# Substitutions in a minibinder against Streptomyces cysteine dioxygenase

The target is cysteine dioxygenase from Streptomyces.

Target sequence: MNSDSDLQIAGDLLEVLHLLQPQREHPTTVGEFVGLARRLAADRAQWAPLVRYDATTRWYHRLRTGPGYEVWLLSWVPGQRSRLHDHGPSSGVLTVLEGELTERTPHGDHRLGTGAQRVFAPGYVHEVVNDSLEGAVSLHVYFPGLTEMPMRSGDGGALEPAAQAARCAQLAGPA

Starting binder: MAEIKFPSQAESMAFARRVAELIRSGKLPPLEDGERRSVRVEYDPADGSYRVRLYNVDLSNLF

The two are predicted to dock like this:
């Protein structure tokens, strides 16, 4: 199945490229983060034993913290979703590791099977949901990392630091 | 902790989702201070089963 090579660039590719250019202290490109995500996905032994499915509380795990980025692992019981949101100033790469997810945007829905990748520019608004009957697992690379940069609640306003921490814990790097 | 085995992941997930909805409904008996409910799904490769583990949920309230 060649879905592993199906890179879907969600919406605003030009905005993603624009943001990557100004980061002189951040040498890693979007393509490099896509590659990192693929390498981590292929190394199943490093992530699969960590995965837990929790039907009562969204499960997430920060797999890695690197210079200017974070990698998060999320699981999805059927019906679990990230509400309509954006990622503040961060760009993201979502990679489906197991099962399937559906990305919902104002412009339509995108079915994401195992191996699918999506790249998100800052301010890109979407919802991710497990509409299937089985568990799903996704890996998320955020640059800059979500816990190191301010996030907005989706109304365009900056959050207080305490509200930011609560927001990050609540959404835990959903795509 | 209570545990129920299922032959498929889909069945285990459907059950776990139903219990989580029941927890959120507020219809289960009150918990003691400091106790929390959770519902987790795990695969056991030793016997090939999918297990739903219930924390602080009495099975008698589910059936």
């Amino acid at each position: 199945m060649n879905s592993d090579s199906d890179l879907q660039i969600a919406g605003d590719l030009l905005e993603v490229l624009h943001l990557l250019q100004p980061q002189r202290e951040h040498p890693t490109t979007v393509g490099e983060f896509v590659g990192l995500a693929r390498r981590l996905a292929a190394d199943r032994a490093q992530w699969a034993p960590l995965v837990r499915y929790d039907a009562t509380t969204r499960w997430y795990h920060r797999l890695r913290t690197g210079p200017g980025y974070e990698v998060w692992l999320l699981s999805w019981v059927p019906g679990q979703r990230s509400r309509l949101h954006d990622h503040g100033p961060s760009s993201g790469v979502l990679t489906v590791l197991e099962g399937e997810l559906t990305e919902r945007t104002p412009h339509g829905d995108h079915r994401l099977g195992t191996g699918a990748q999506r790249v998100f520019a800052p301010g890109y608004v979407h919802e991710v949901v497990n509409d299937s009957l089985e568990g799903a697992v996704s890996l998320h690379v955020y640059f800059p990392g979500l816990t190191e940069m301010p996030m907005r609640s989706g109304d365009g306003g900056a959050l207080e630091p305490a509200a930011q921490a609560a927001r990050c814990a609540q959404l835990a790097g959903p795509a | 902790m209570a545990e129920i085995k299922f032959p498929s992941q889909a069945e285990s997930m459907a059950f776990a989702r139903r219990v989580a909805e029941l927890i959120r409904s507020g219809k289960l008996p009150p918990l003691e201070d400091g106790e929390r409910r959770s519902v987790r799904v795990e695969y056991d490769p030793a016997d090939g089963s999918y297990r739903v583990r219930l924390y602080n949920v009495d099975l008698s309230n589910l059936f």

All structures and effects described here come from computation, not from experiment.

## A20Q

What does A20Q, in the binder's helix, do to the starting design?

Result: Predicted affinity falls sharply. A20 rests against the target's A55 and T56, whereas the variant cannot be placed reliably. Glutamine is probably too large for this spot.

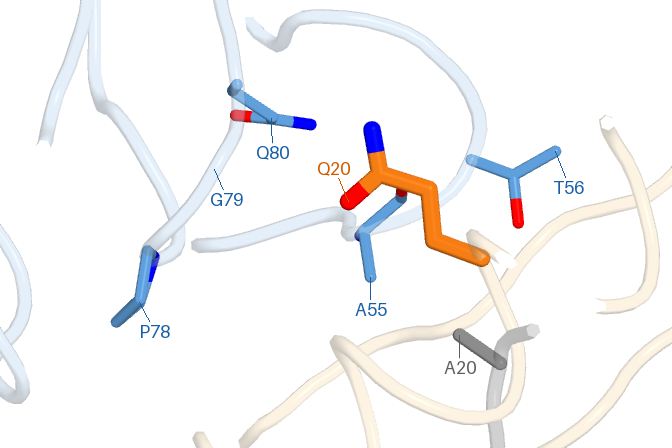
A20Q beside target A55 and T56, with the old side chain gray, the new one orange and target residues blue. The close-ups each come from a single predicted structure, whose polar contacts are dashed; a bond that most other predictions lack is treated as absent in the text.

## R17H and R37Q

How does the starting design respond to R17H in the helix and R37Q in a loop?

Result: It is expected to be a much weaker binder. R17 lies against target P78 and R37 grazes target T56, but the variant's position is uncertain. Either substitution could be responsible.

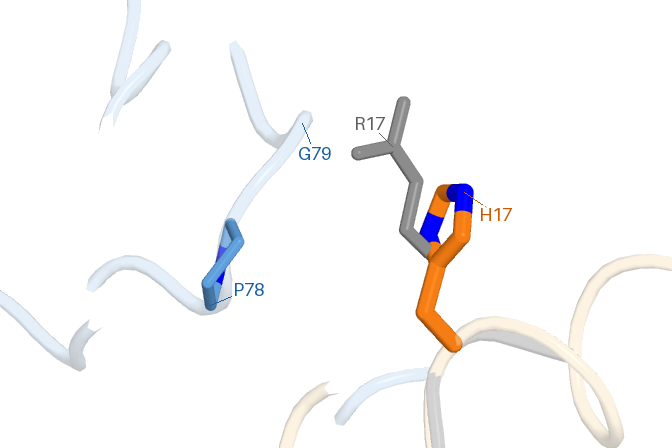
R17H near target P78 and G79.

## Q9L, R17G and R40H

What if the helix takes Q9L and R17G, and a strand takes R40H?

Result: Predicted affinity is far lower, with no dependable binding arrangement. Leucine cannot make Q9's hydrogen bond to the target's G135 backbone, glycine has no side chain to cover target P78, and histidine is unlikely to keep R40's salt bridge with target D54. These effects cannot be separated.

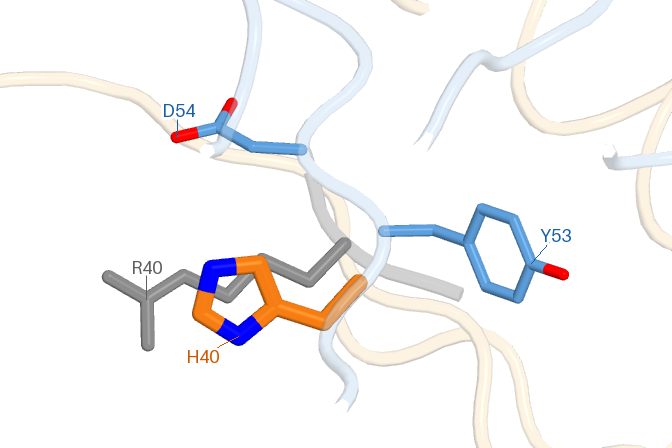
R40H near target Y53 and D54.

## M13L

Does M13L, in the helix, alter predicted affinity?

Result: Predicted affinity decreases. M13 packs against target Y53, V77 and P78, while leucine misses V77. Binder E42 gains a salt bridge with target R52, but Q9 loses its hydrogen bond, R17 leaves target P78 and V39 stops packing against target A55. Methionine's longer, flexible chain seems to fit better.

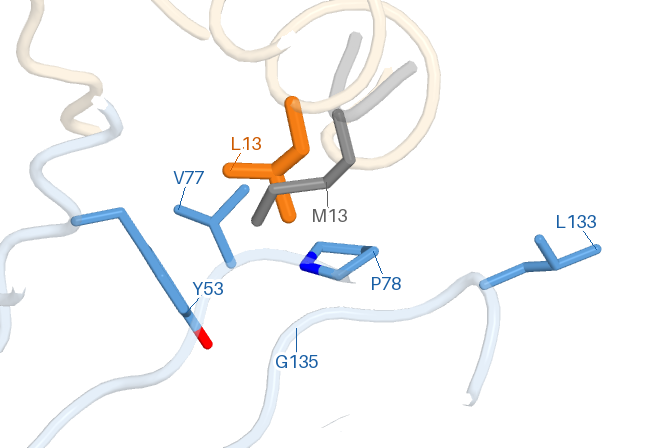
M13L among target Y53, V77 and P78.

## A16L

What follows from A16L, also in the helix?

Result: The variant is predicted to bind far more weakly. A16 only brushes target A55, yet with leucine no convincing complex forms in the model. The gap is probably too narrow for it.

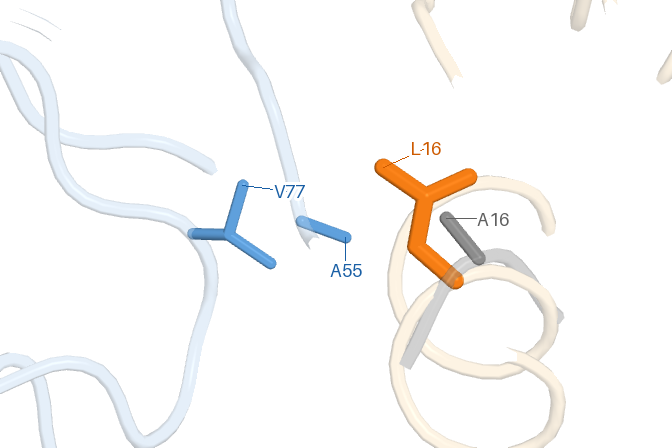
A16L, overlaid on the earlier design's pose, near target A55 and V77.

## A20N and S38A

How does A20N in the helix combine with S38A in the strand?

Result: Predicted affinity drops steeply, and the binder's placement becomes unreliable. Asparagine may crowd target A55 and T56, as suspected for glutamine. Losing the hydroxyl of S38, which skims target D54 and T56, could also matter.

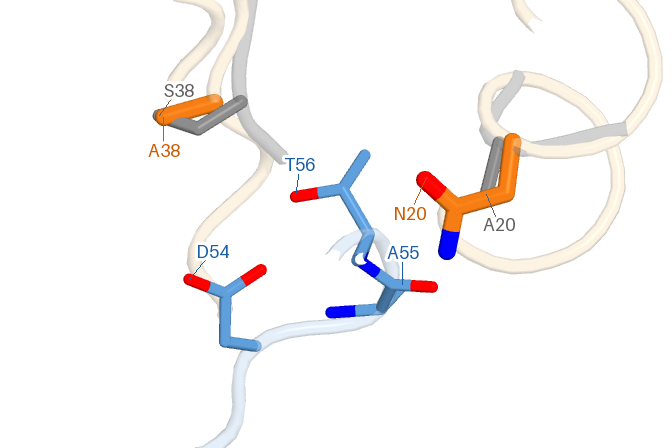
A20N and S38A, overlaid on the earlier design's pose, near target D54, A55 and T56.

## M13F and A20V

What happens when the helix carries M13F and A20V?

Result: A much weaker binder is expected. F13 keeps methionine's partners and adds target G135, and V20 still meets target A55 and T56. However, Q9's hydrogen bond and R17's packing on target P78 disappear, suggesting that the extra bulk displaces the helix.

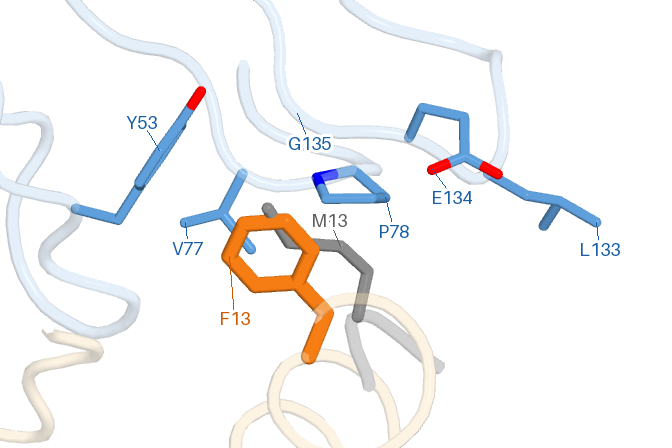
M13F near target Y53, V77, P78 and G135.

## A16M and V39W

What is the effect of A16M in the helix with V39W in the strand?

Result: Predicted affinity decreases greatly, and the model finds no trustworthy arrangement. V39 packs against target A55 and T56 and hydrogen-bonds to both through its backbone. Tryptophan may obstruct this pairing, or methionine may overfill the space between position 16 and target A55.

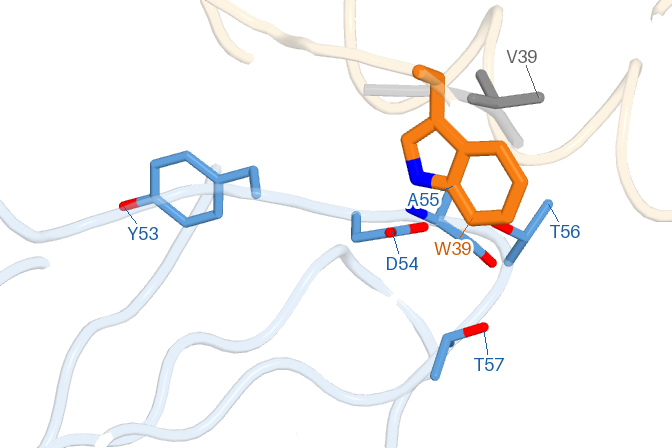
V39W, overlaid on the earlier design's pose, beside target Y53 through T57.

## S38D

How does the strand substitution S38D fare alone?

Result: The variant is predicted to bind much more weakly. S38 lightly touches target D54 and T56, while the aspartate variant has no reliable placement. Repulsion from the negatively charged D54 is a plausible cause.

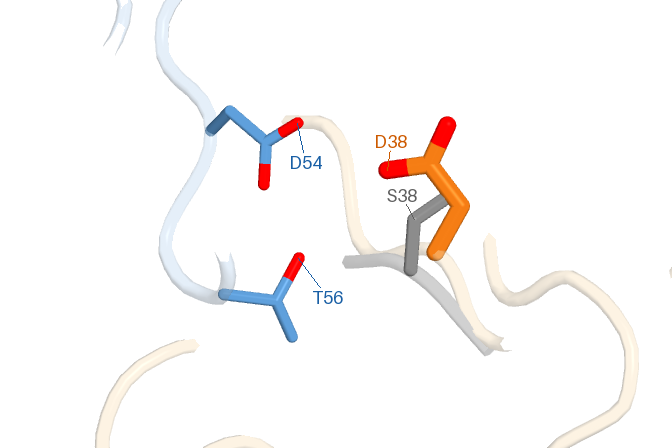
S38D, overlaid on the earlier design's pose, near target D54 and T56.

## A10E

What does A10E, early in the helix, do?

Result: Predicted affinity is much lower. A10 packs against target L133, and with glutamate the binding arrangement is uncertain. The new negative charge may be repelled by the target's adjacent E134.

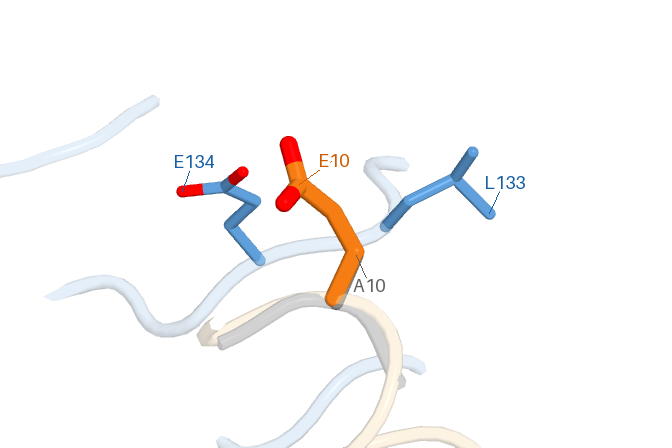
A10E, overlaid on the earlier design's pose, near target L133 and E134.

## A10R and E32P

What about A10R together with the loop substitution E32P?

Result: Predicted affinity increases, and both substitutions carry forward in the best design so far. R10 keeps the packing against target L133, though A20 loses touch with target T56. A positive charge may suit the neighborhood of target E134. Position 32 has no steady target contact, but proline could help by stiffening the loop.

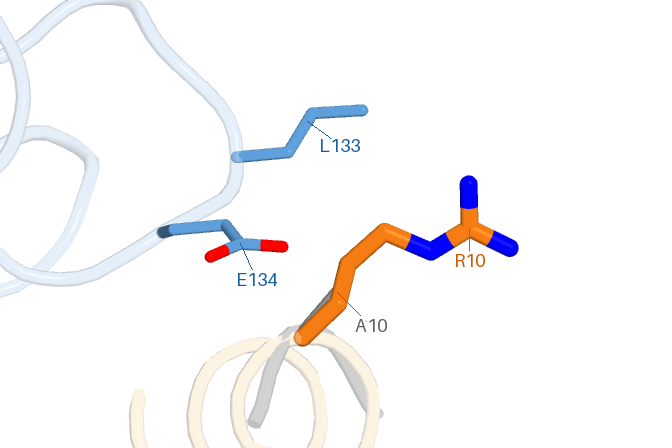
A10R near target L133 and E134.

## R24K and R36K

Do R24K in the helix and R36K in a loop affect the best design so far?

Result: Predicted affinity is about the same, and neither is kept. The lysines give up R24's light touch on target A55 and R36's hydrogen bond to target T57, so those contacts appear dispensable.

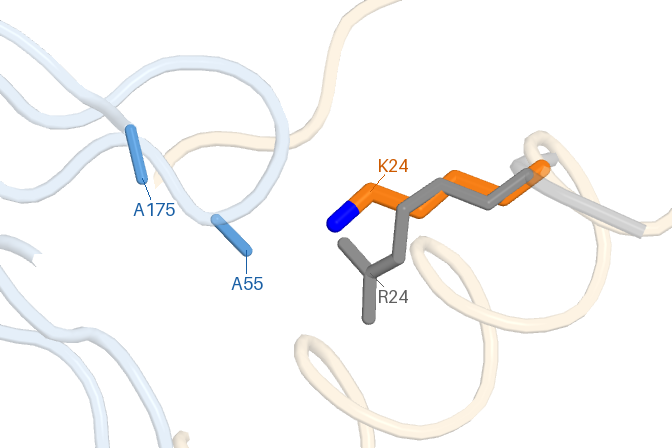
R24K near target A55 and A175.

## R10F

How does R10F compare with the best design so far?

Result: Predicted affinity falls a long way. Phenylalanine packs against target L133 just as arginine does, so the contacts do not explain the drop. Losing the positive charge near target E134, or adding a rigid ring, may be responsible.

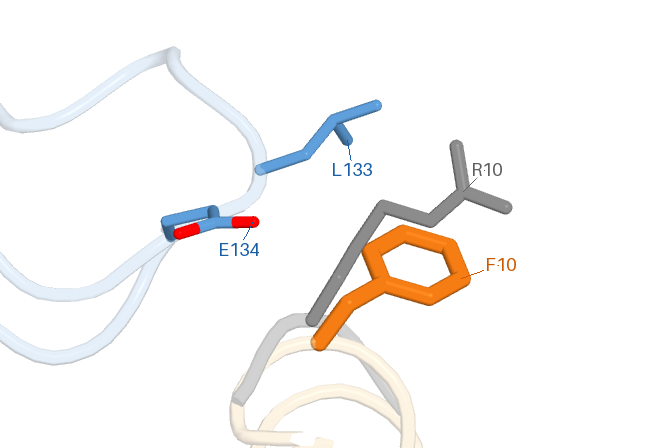
R10F near target L133 and E134.

## Q9N, S38T and V57I

What comes of Q9N in the helix, S38T in the strand and V57I in a loop?

Result: This variant is predicted to bind more tightly and becomes the best design so far. N9 keeps the hydrogen bond to the target's G135 backbone and, along with M13, now packs against target E134. Binder E42 gains a salt bridge with target R52. T38 still skims target D54 and T56, and I57 makes no steady contact. The shorter amide may draw the helix closer, but no single substitution can be credited.

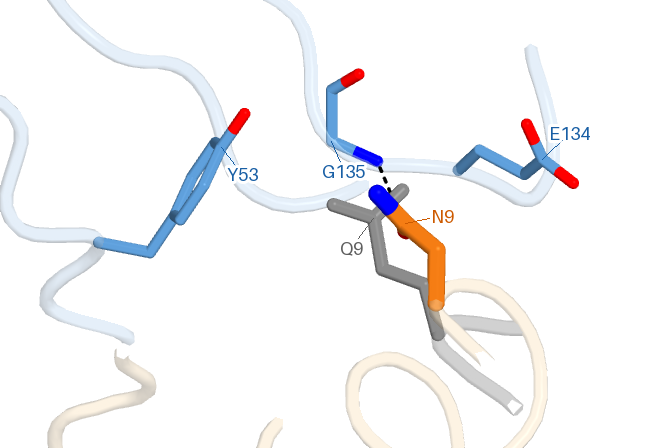
Q9N near target Y53, E134 and G135.

## R40I

What does R40I, in the strand, do to this design?

Result: Predicted affinity rises, and I40 joins the best design so far. Arginine's salt bridge with target D54 is lost, but isoleucine packs against both D54 and target R52, and binder R10 gains a salt bridge with target E134. Isoleucine favors strand geometry and removes a positive charge near R52, either of which may help.

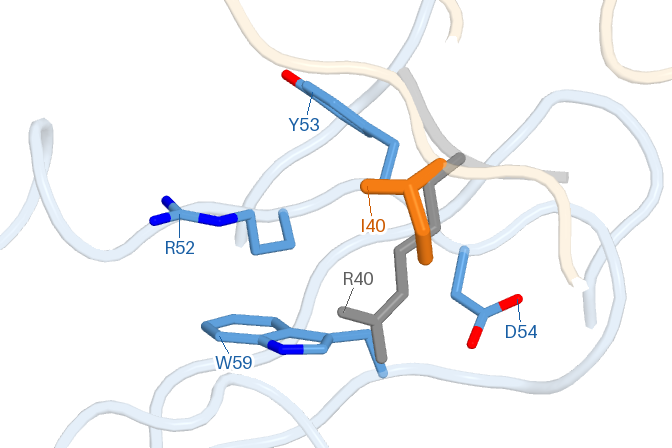
R40I near target R52, Y53, D54 and W59.

## R37M and E42Q

How do R37M in the loop and E42Q in the strand affect it?

Result: Predicted affinity is essentially unchanged, and the substitutions are not retained. M37 grazes target T56 as arginine does. Q42 packs against target R52 without the salt bridge, suggesting that this charge pair is not essential.

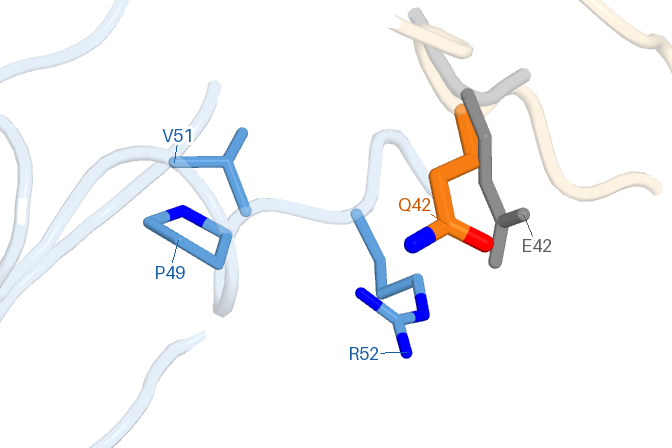
E42Q near target P49, V51 and R52.

## A16I and E42Y

What happens with A16I in the helix and E42Y in the strand?

Result: The variant is expected to be a far weaker binder. I16 packs against target A55 and V77, but A20 loses contact with A55. Y42 touches target R52 without a salt bridge. Since Q42 is tolerated without one, crowding at position 16 is the likelier cause, though the tyrosine may contribute.

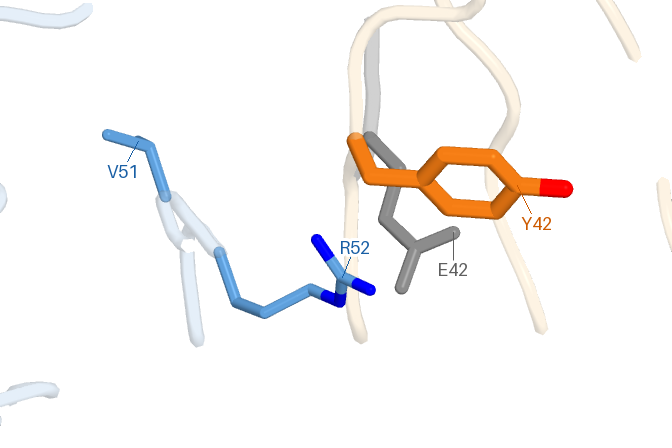
E42Y near target V51 and R52.

## V41I and E42D

How does the strand take V41I and E42D?

Result: Predicted affinity is lower, so neither carries forward. I41 keeps the packing and backbone hydrogen bond with target Y53, and D42 keeps the salt bridge with target R52. However, the binder's R53 now lies close to target R52, and these like charges may repel.

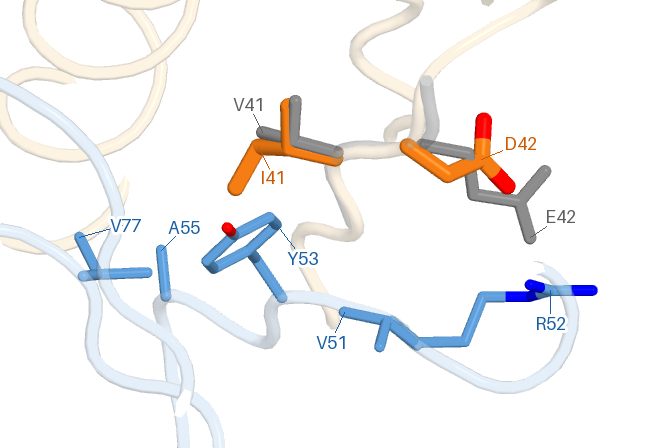
V41I and E42D near target V51, R52 and Y53.

## What the target wants from a binder

The best design overall carries Q9N, A10R, E32P, S38T, R40I and V57I. It is predicted to bind far more tightly than the starting design, with a confidently modelled interface.

Final binder: MAEIKFPSNRESMAFARRVAELIRSGKLPPLPDGERRTVIVEYDPADGSYRVRLYNIDLSNLF

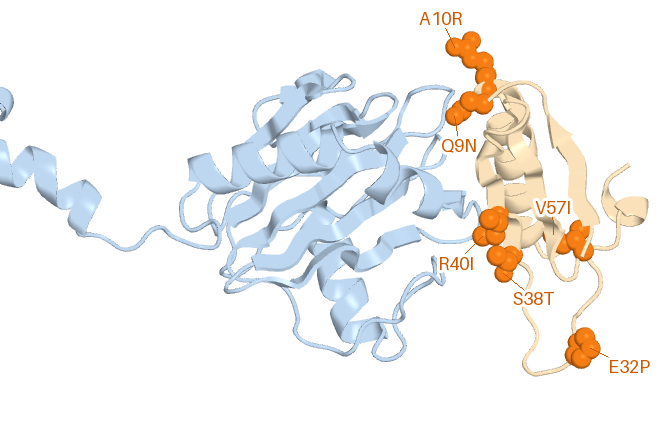
The final complex, with the target pale blue, the binder pale orange and side chains that differ from the start as orange spheres.

The predictions favor a binder strand whose V39 and V41 pair through their backbones with target A55 and Y53. Between them, isoleucine at 40 is preferred to arginine for covering target R52 and D54. Glutamate or glutamine at 42 can lie against R52.

In the helix, they favor an amide at 9 to hydrogen-bond with the target's G135 backbone, arginine at 10 against target L133 and E134, and flexible methionine at 13 over target Y53, V77 and P78. The best design also keeps R17 against P78 and small alanines at 16 and 20, facing target A55.

They argue against larger side chains at 16 and 20, leucine at 13, phenylalanine at 10, and acidic residues at 10 or 38, where the target already presents a negative charge.